The target is the crossover junction endodeoxyribonuclease RusA: MSNPITFILPFPPSVNTYWRHVGKKTLISEKGRKFRANAIAAVYEQLRKRPKAITEHVSVTVKMYPPSKRRMDIDNYLKAPFDALTYAGVWSDDVQVRRAIIEWCEVVKGGRFEIEIHPLNTEGGKSA

The starting binder is a nanobody, numbered sequentially along its chain: EVKLVESGGGLVQPGGSLRLSCAASGSISSFYAVGWYRQTPGKQRDLVADIDSDGGINYGDSVKGRFTISRDNTKNTVYLQMNSLKPEDTAVYYCYGVDFDNRDYWGQGTQVTVSS

In silico complex, binder last:
């Protein structure tokens, strides 16, 4: 029986503004650097220690609280927070995410990204 | 492994000037971007200024026109000239770099206090 791990992060930039493409390289943008720095700080503050990386596959539940009523494609707002969680050391690689449930919630001043991470402890069909 | 060390922080009166230096233990040309963030207690870290590898310079909105970032590749040093300082500029200033593998490097921070 595993308790989920929950983090509240700043509202992320879209993937289109998180990365810059320079030749063959994909590099983090200025907006991406600011977001990643603050997301990592939020993780450390909420855990009060450096994370121990989850090594299992995970299921995630994401609640997106947008900062405005602007039209935004929800799938564009996952890459930045997943990258930041990797750099924070919450998991080793976002390929560990096997299921994602994502929803828009109400508008909140400044926006907010909430994630609940459920480690999957699968052992050859023993669970109910 | 490249290390970043800040210096030049301190106490200064409003309207004054201060110059921060960030010395890298290796080549700063290994960084895709290098610059400065600042943080006040209970607040997020905010961009002050950075220079990217192609020479692009970005400033935070609250410091535009007052602060100037520069770098000296031969000395592996990044500078932040801070003019017309205000009490709102009081913060810990962190040197920051990101390399071409998207790895972050942070200095330990230097305190800047603007007070009469």
């Amino acid at each position: 029986m595993s308790n989920p791990i929950t983090f509240i992060l700043p509202f992320p930039p879209s993937v289109n503004t998180y990365w810059r493409h320079v030749g063959k390289k994909t590099l983090i943008s200025e907006k991406g650097r600011k977001f990643r720095a603050n997301a990592i700080a939020a993780v450390y503050e909420q855990l009060r220690k450096r994370p121990k990386a989850i090594t299992e596959h995970v299921s995630v539940t994401v609640k997106m609280y947008p900062p405005s009523k602007r039209r935004m494609d929800i799938d564009n707002y996952l890459k930045a927070p997943f990258d930041a969680l990797t750099y924070a050391g919450v998991w080793s690689d976002d390929v560990q995410v096997r299921r994602a449930i994502i929803e828009w919630c109400e508008v909140v001043k400044g926006g907010r990204f909430e994630i609940e991470i459920h480690p999957l402890n699968t052992e050859g069909g023993k669970s109910a | 492994e490249v290390k970043l060390v800040e210096s030049g922080g301190g106490l200064v009166q409003p309207g004054g000037s201060l110059r921060l230096s960030c010395a890298a233990s290796g080549s700063i040309s290994s960084f895709y971007a290098v610059g400065w963030y600042r943080q006040t207690p209970g607040k997020q870290r905010d961009l002050v200024a950075d220079i990217d590898s192609d020479g692009g310079i970005n400033y935070g909105d609250s410091v535009k026109g007052r602060f100037t970032i520069s770098r000296d590749n031969t000395k592996n040093t990044v500078y932040l000239q801070m003019n017309s300082l205000k009490p709102e500029d009081t913060a810990v200033y962190y040197c920051y770099g990101v390399d071409f593998d998207n790895r972050d490097y942070w200095g330990q921070g230097t305190q800047v206090t603007v007070s009469s």

All structures and binding outcomes here are computational predictions, and none has been measured.

## Step 1: D52Y and N102I

Is D52Y with N102I neutral for binding? No, the pair is predicted to be detrimental. In the starting binder, D52 in CDR2 forms a salt bridge with target R20. N102 in CDR3 lies against target L27 and I28 and hydrogen-bonds to the backbone of T26 and I28. Tyrosine removes a charge and isoleucine removes an amide, so either could be responsible. The variant has no reliable pose, and both changes are dropped.

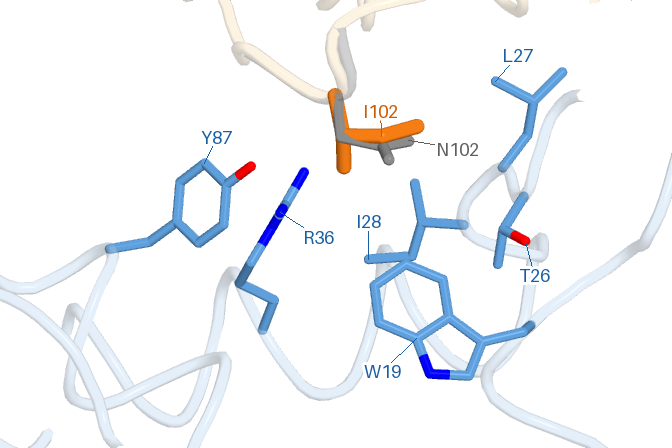
N102I overlaid on the earlier pose near target T26, L27 and I28, with the old side chain gray, the new one orange and target residues blue. Only one of the repeated predictions is pictured each time, with dashes for its possible hydrogen bonds; a bond that most other predictions lack is treated as absent in the text.

## Step 2: F100A

Suppose F100A is introduced: what happens to binding? It is predicted to weaken. The CDR3 ring of F100 rests against K25 and L27 on a target strand. Alanine probably cannot cover that surface, and the model no longer places the binder with confidence. The starting design remains the running best.

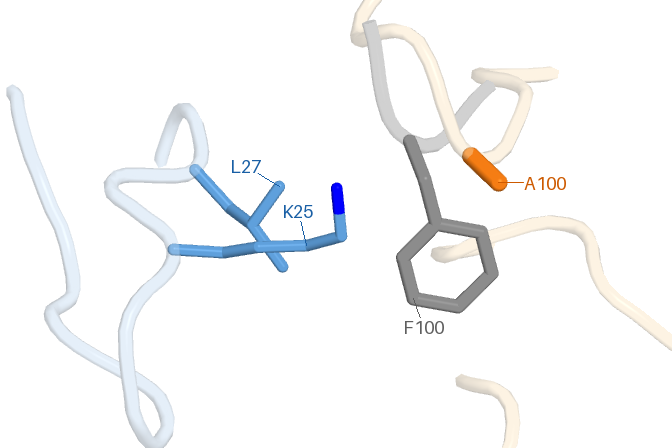
F100A overlaid on the earlier pose, with target K25 and L27.

## Step 3: N102I and D104Q

Does the N102I, D104Q variant lose affinity? Yes, predicted affinity falls. Isoleucine again removes the amide that bonds to the target backbone, while glutamine cannot keep the salt bridge between CDR3's D104 and target R36. No dependable pose emerges, and neither change is kept. N102I is common to two setbacks, which makes it a suspect without isolating it.

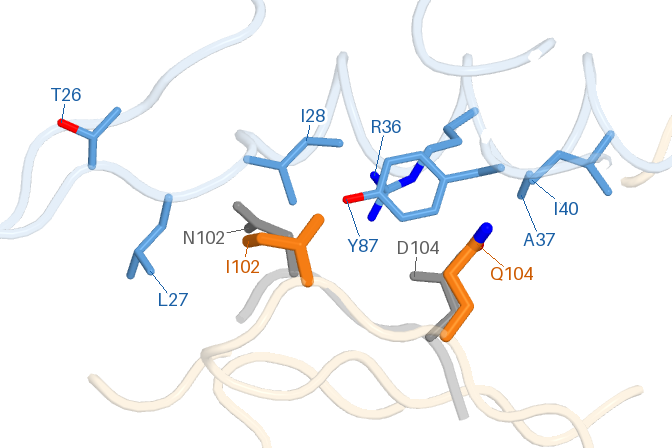
N102I and D104Q, with target T26, L27, I28 and R36.

## Step 4: D104S

Is the effect of D104S on affinity enhancing, neutral or detrimental? Enhancing, by prediction. The binder trades its salt bridge with target R36 for a hydrogen bond to the same residue, so a negative charge is not required here. A small hydroxyl may fit beside this helix at a lower cost in shed water than a carboxylate. D104S joins the running best.

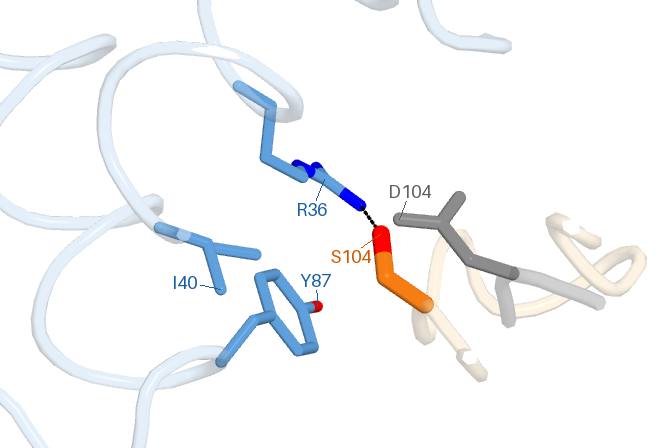
D104S, with target R36, I40 and Y87.

## Step 5: D50E and D52F

Do D50E and D52F compromise recognition of the target? No, modelled recognition improves greatly. In CDR2, the longer E50 keeps the salt bridge to target R33, though it comes close to the like-charged target E30. F52 gives up the salt bridge to target R20 and settles against R33, where an aromatic face suits arginine's flat, charged end.

Elsewhere, binder N58 gains a hydrogen bond to target E30, binder D54 loses its own bridge to R20, and binder A33 eases away from R33. Gripping R33 with an acid and a ring seems worth more than holding R20, but the credit cannot be divided. Both changes are carried forward.

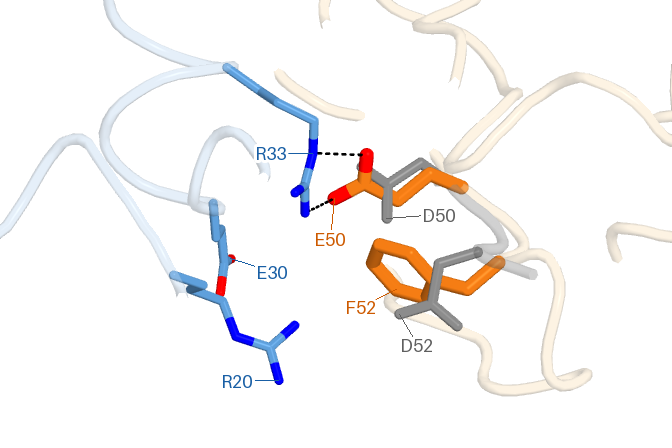
D50E and D52F, with target R20, E30 and R33.

## Step 6: Y96S and R103K

Is the combination of Y96S and R103K neutral for binding? No, it is computed to be beneficial. At the base of CDR3, Y96 touches target R33, whereas serine has no lasting contact. Binder K103 leans on target Y87 just as the arginine does, and framework L47 gains contact with target K34. Removing a bulky ring may let the surfaces settle together, but the contacts do not clearly explain the gain or assign it to either change. Both enter the running best.

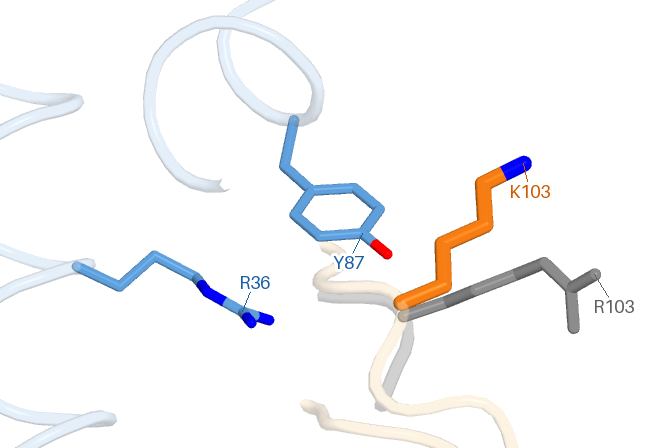
R103K, with target R36 and Y87.

## Step 7: E50R and F52L

Suppose the binder receives E50R and F52L: how does binding respond? It is expected to weaken sharply. Arginine puts a positive charge where E50 pairs with target R33, and leucine removes the ring lying against that same residue. Any attraction to nearby target E30 apparently fails to compensate. The binder's position becomes uncertain, and the running best stands.

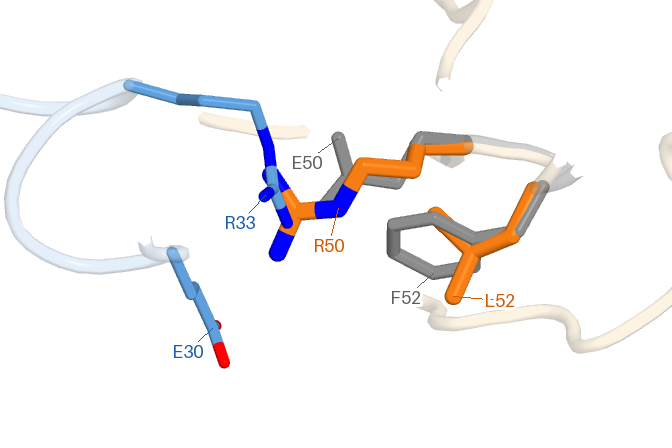
E50R and F52L overlaid on the earlier pose, with target E30 and R33.

## Step 8: N102L

Does the N102L variant lose affinity? Yes, the predicted loss is large. In the running best, N102 nestles among target W19, L27 and I28, a setting that might seem to invite leucine. Yet its amide also hydrogen-bonds to the backbone of target T26 and I28, which a hydrocarbon cannot do. With this change alone the model finds no convincing pose, suggesting that those bonds anchor CDR3. N102 stays.

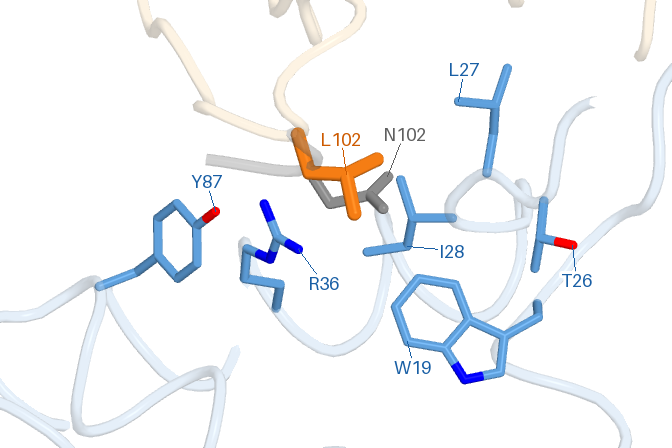
N102L, with target W19, T26, L27 and I28.

## Step 9: E50V and F100V

How should E50V with F100V be classed: enhancing, neutral or detrimental? Strongly detrimental to predicted affinity. Valine offers no charge to target R33 in place of E50, and it has less reach than the F100 ring that meets target K25. Two separate contacts are disturbed at once, and without a trustworthy pose their shares are unknown. Neither change is retained.

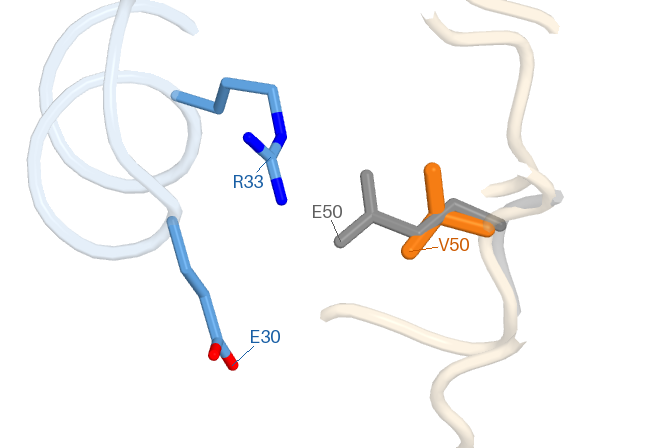
E50V overlaid on the earlier pose, with target E30 and R33.

## Step 10: Y32H and E50Y

Do Y32H and E50Y compromise recognition? Yes, severely, according to the prediction. Y32 in CDR1 rests on target L27, and histidine is a smaller, more polar partner for a leucine. Tyrosine at binder position 50 gives up the salt bridge to target R33 and may crowd its neighbours. The complex cannot be modelled with confidence, and the pair is discarded.

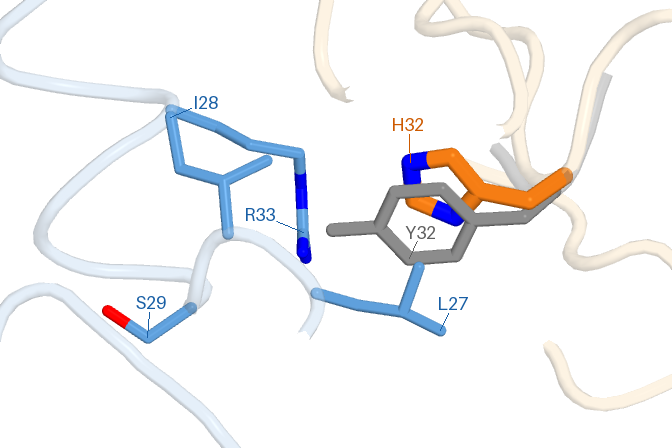
Y32H overlaid on the earlier pose, with target L27, I28, S29 and R33.

## Step 11: Y32G and N102S

Is Y32G with N102S a neutral change? No, predicted binding worsens. G32 only grazes target V22 and L27, while S102 keeps contact with target I28 but loses the hydrogen bonds made by N102. The binder shifts: framework Y37 and Q44 gain hydrogen bonds to target R33 and N38, while Y37 leaves target A37 and binder R45 loses its backbone bond to N38. The new contacts seem not to repay the looser hold on the target strand, so the running best is unchanged.

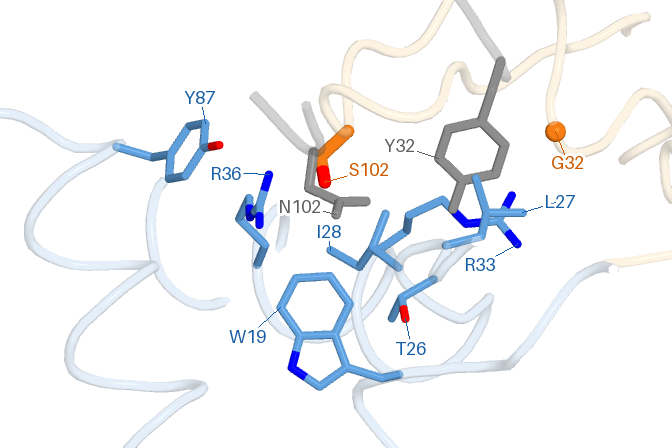
N102S and Y32G, with target W19, T26, L27, I28 and R33.

## Step 12: A33Y

Suppose A33Y is made in the binder: what becomes of binding? The model expects it to weaken greatly. A33 in CDR1 only brushes target R33, and tyrosine makes fuller contact. However, binder L47 loses target K34, and binder N58 loses its hydrogen bond to target E30. Binder E50 also moves away from E30. The ring probably wedges the neighbouring surfaces apart, costing more than it adds. Alanine is kept.

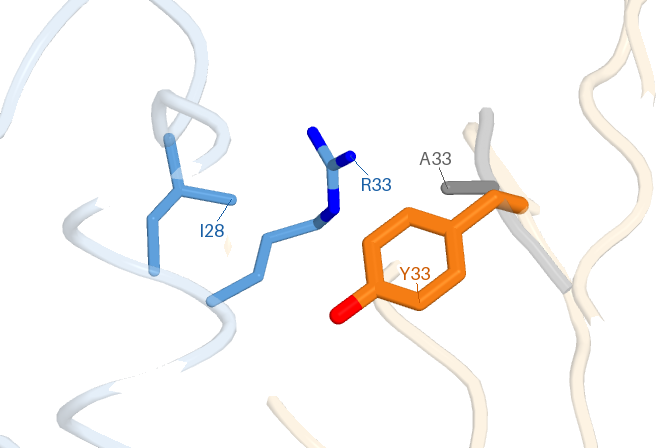
A33Y, with target I28 and R33.

## Step 13: Y32I and E50G

Does the variant with Y32I and E50G lose affinity? Yes, computed affinity drops steeply. Isoleucine is hydrophobic enough for target L27 but lacks the broad ring of Y32, and glycine deletes the side chain that pairs with target R33. Relieving the like-charge approach to target E30 evidently does not rescue the pair. No credible pose results, and both changes are set aside.

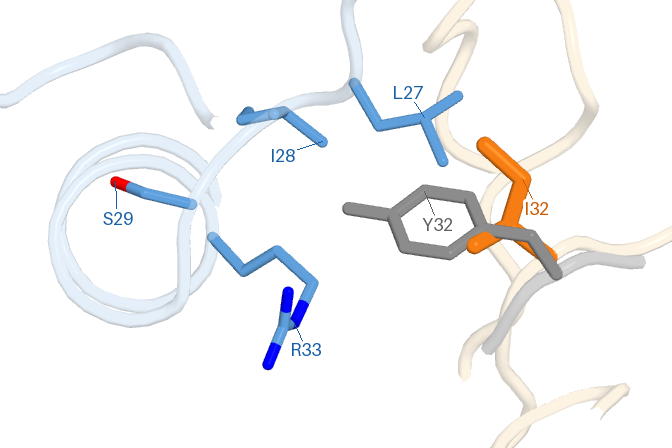
Y32I overlaid on the earlier pose, with target L27, I28, S29 and R33.

## Step 14: F100I and N102Y

Are F100I and N102Y together enhancing, neutral or detrimental? Highly detrimental to modelled affinity. Isoleucine replaces the flat ring against target K25 with a branched chain. Tyrosine is probably too large to take over N102's bonds to the backbone of target T26 and I28. The pose is unresolved, so the blame cannot be apportioned, and the running best keeps both original residues.

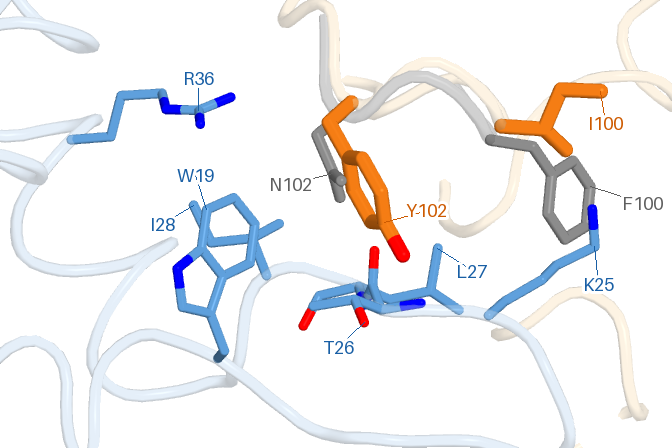
N102Y and F100I overlaid on the earlier pose, with target W19, K25, T26, L27 and I28.

## Step 15: E50V and V98N

Do E50V and V98N compromise recognition? Yes, predicted recognition suffers badly. Both binder positions touch target R33: E50 supplies the opposite charge, and V98 in CDR3 supplies a nonpolar surface. The changes remove the first and make the second polar, leaving no well-defined pose. Neither is adopted. Every variant lacking an acid at position 50 has fared poorly, though always with a second change.

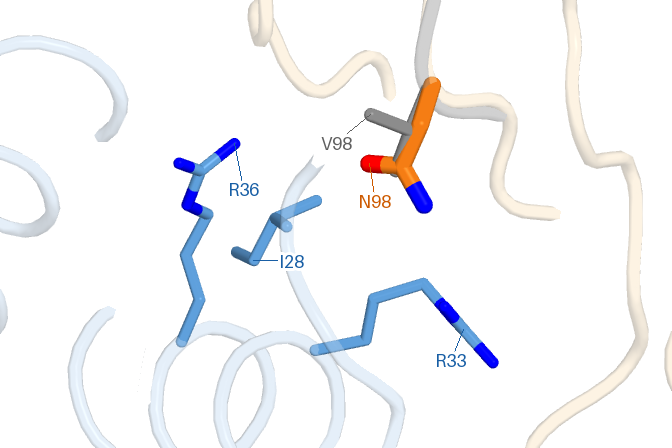
V98N overlaid on the earlier pose, with target I28, R33 and R36.

## Step 16: N58L

Is N58L neutral for binding? No, the prediction is that it does harm. N58 in CDR2 hydrogen-bonds to target E30, whereas leucine merely touches it. Binder E50 draws away from E30 and adds contact with target R33, and the N102 backbone gains a bond to target Y87. These gains apparently do not offset placing a nonpolar group beside a carboxylate. N58 is retained.

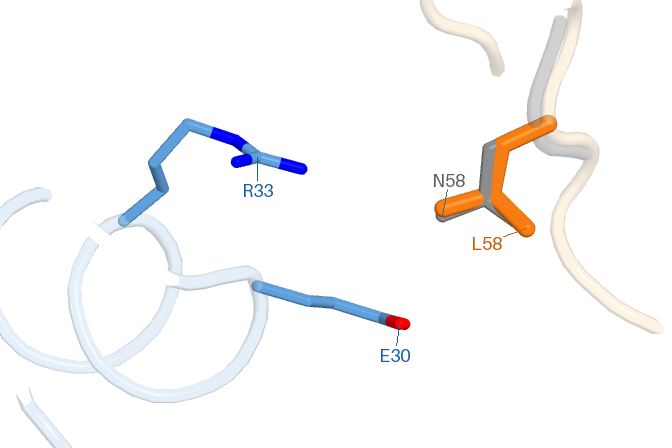
N58L, with target E30 and R33.

## What this target wants

The best design overall comes from step 6. It carries D50E, D52F, Y96S, R103K and D104S, and is predicted to bind far better than the start, with a confidently modelled interface.

Its sequence is: EVKLVESGGGLVQPGGSLRLSCAASGSISSFYAVGWYRQTPGKQRDLVAEIFSDGGINYGDSVKGRFTISRDNTKNTVYLQMNSLKPEDTAVYYCSGVDFDNKSYWGQGTQVTVSS

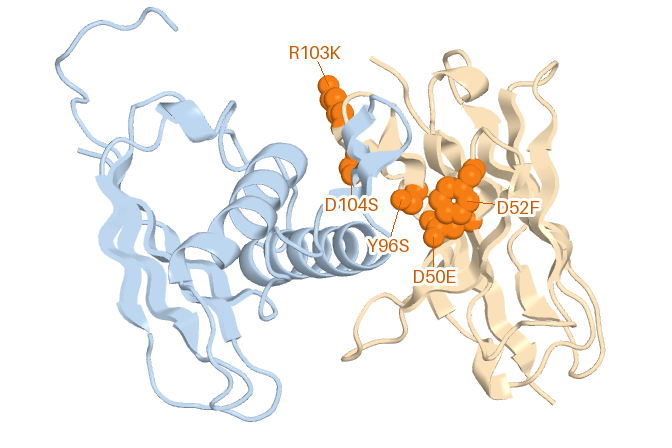
The final complex, with the target pale blue, the binder pale orange and side chains that differ from the start as orange spheres.

The predictions favor surrounding target R33 with an acid at binder position 50, an aromatic ring at 52 and a compact nonpolar residue at 98, while keeping position 33 small. These preferences come from paired changes, except the last. Along the target strands, they favor asparagine at binder 102 for backbone hydrogen bonds and phenylalanine at 100 against K25. Tyrosine at 32 covers target L27, though it is never tested alone.

On the target helices, the models prefer polar partners: binder N58 for E30 and S104 for R36. Serine at binder 96 and lysine at 103 are favored as a pair. The binder framework completes the interface, with Y37, Q39, Q44, R45, L47 and W106 meeting the target between K34 and E45.

The predictions argue against hydrophobic replacements at binder 58 or 102, bulk at 33, shrinking the ring at 100 and giving up the acid at 50. Salt bridges to target R20 and R36 appear dispensable, while the hold on R33 and the strand backbone appears worth preserving.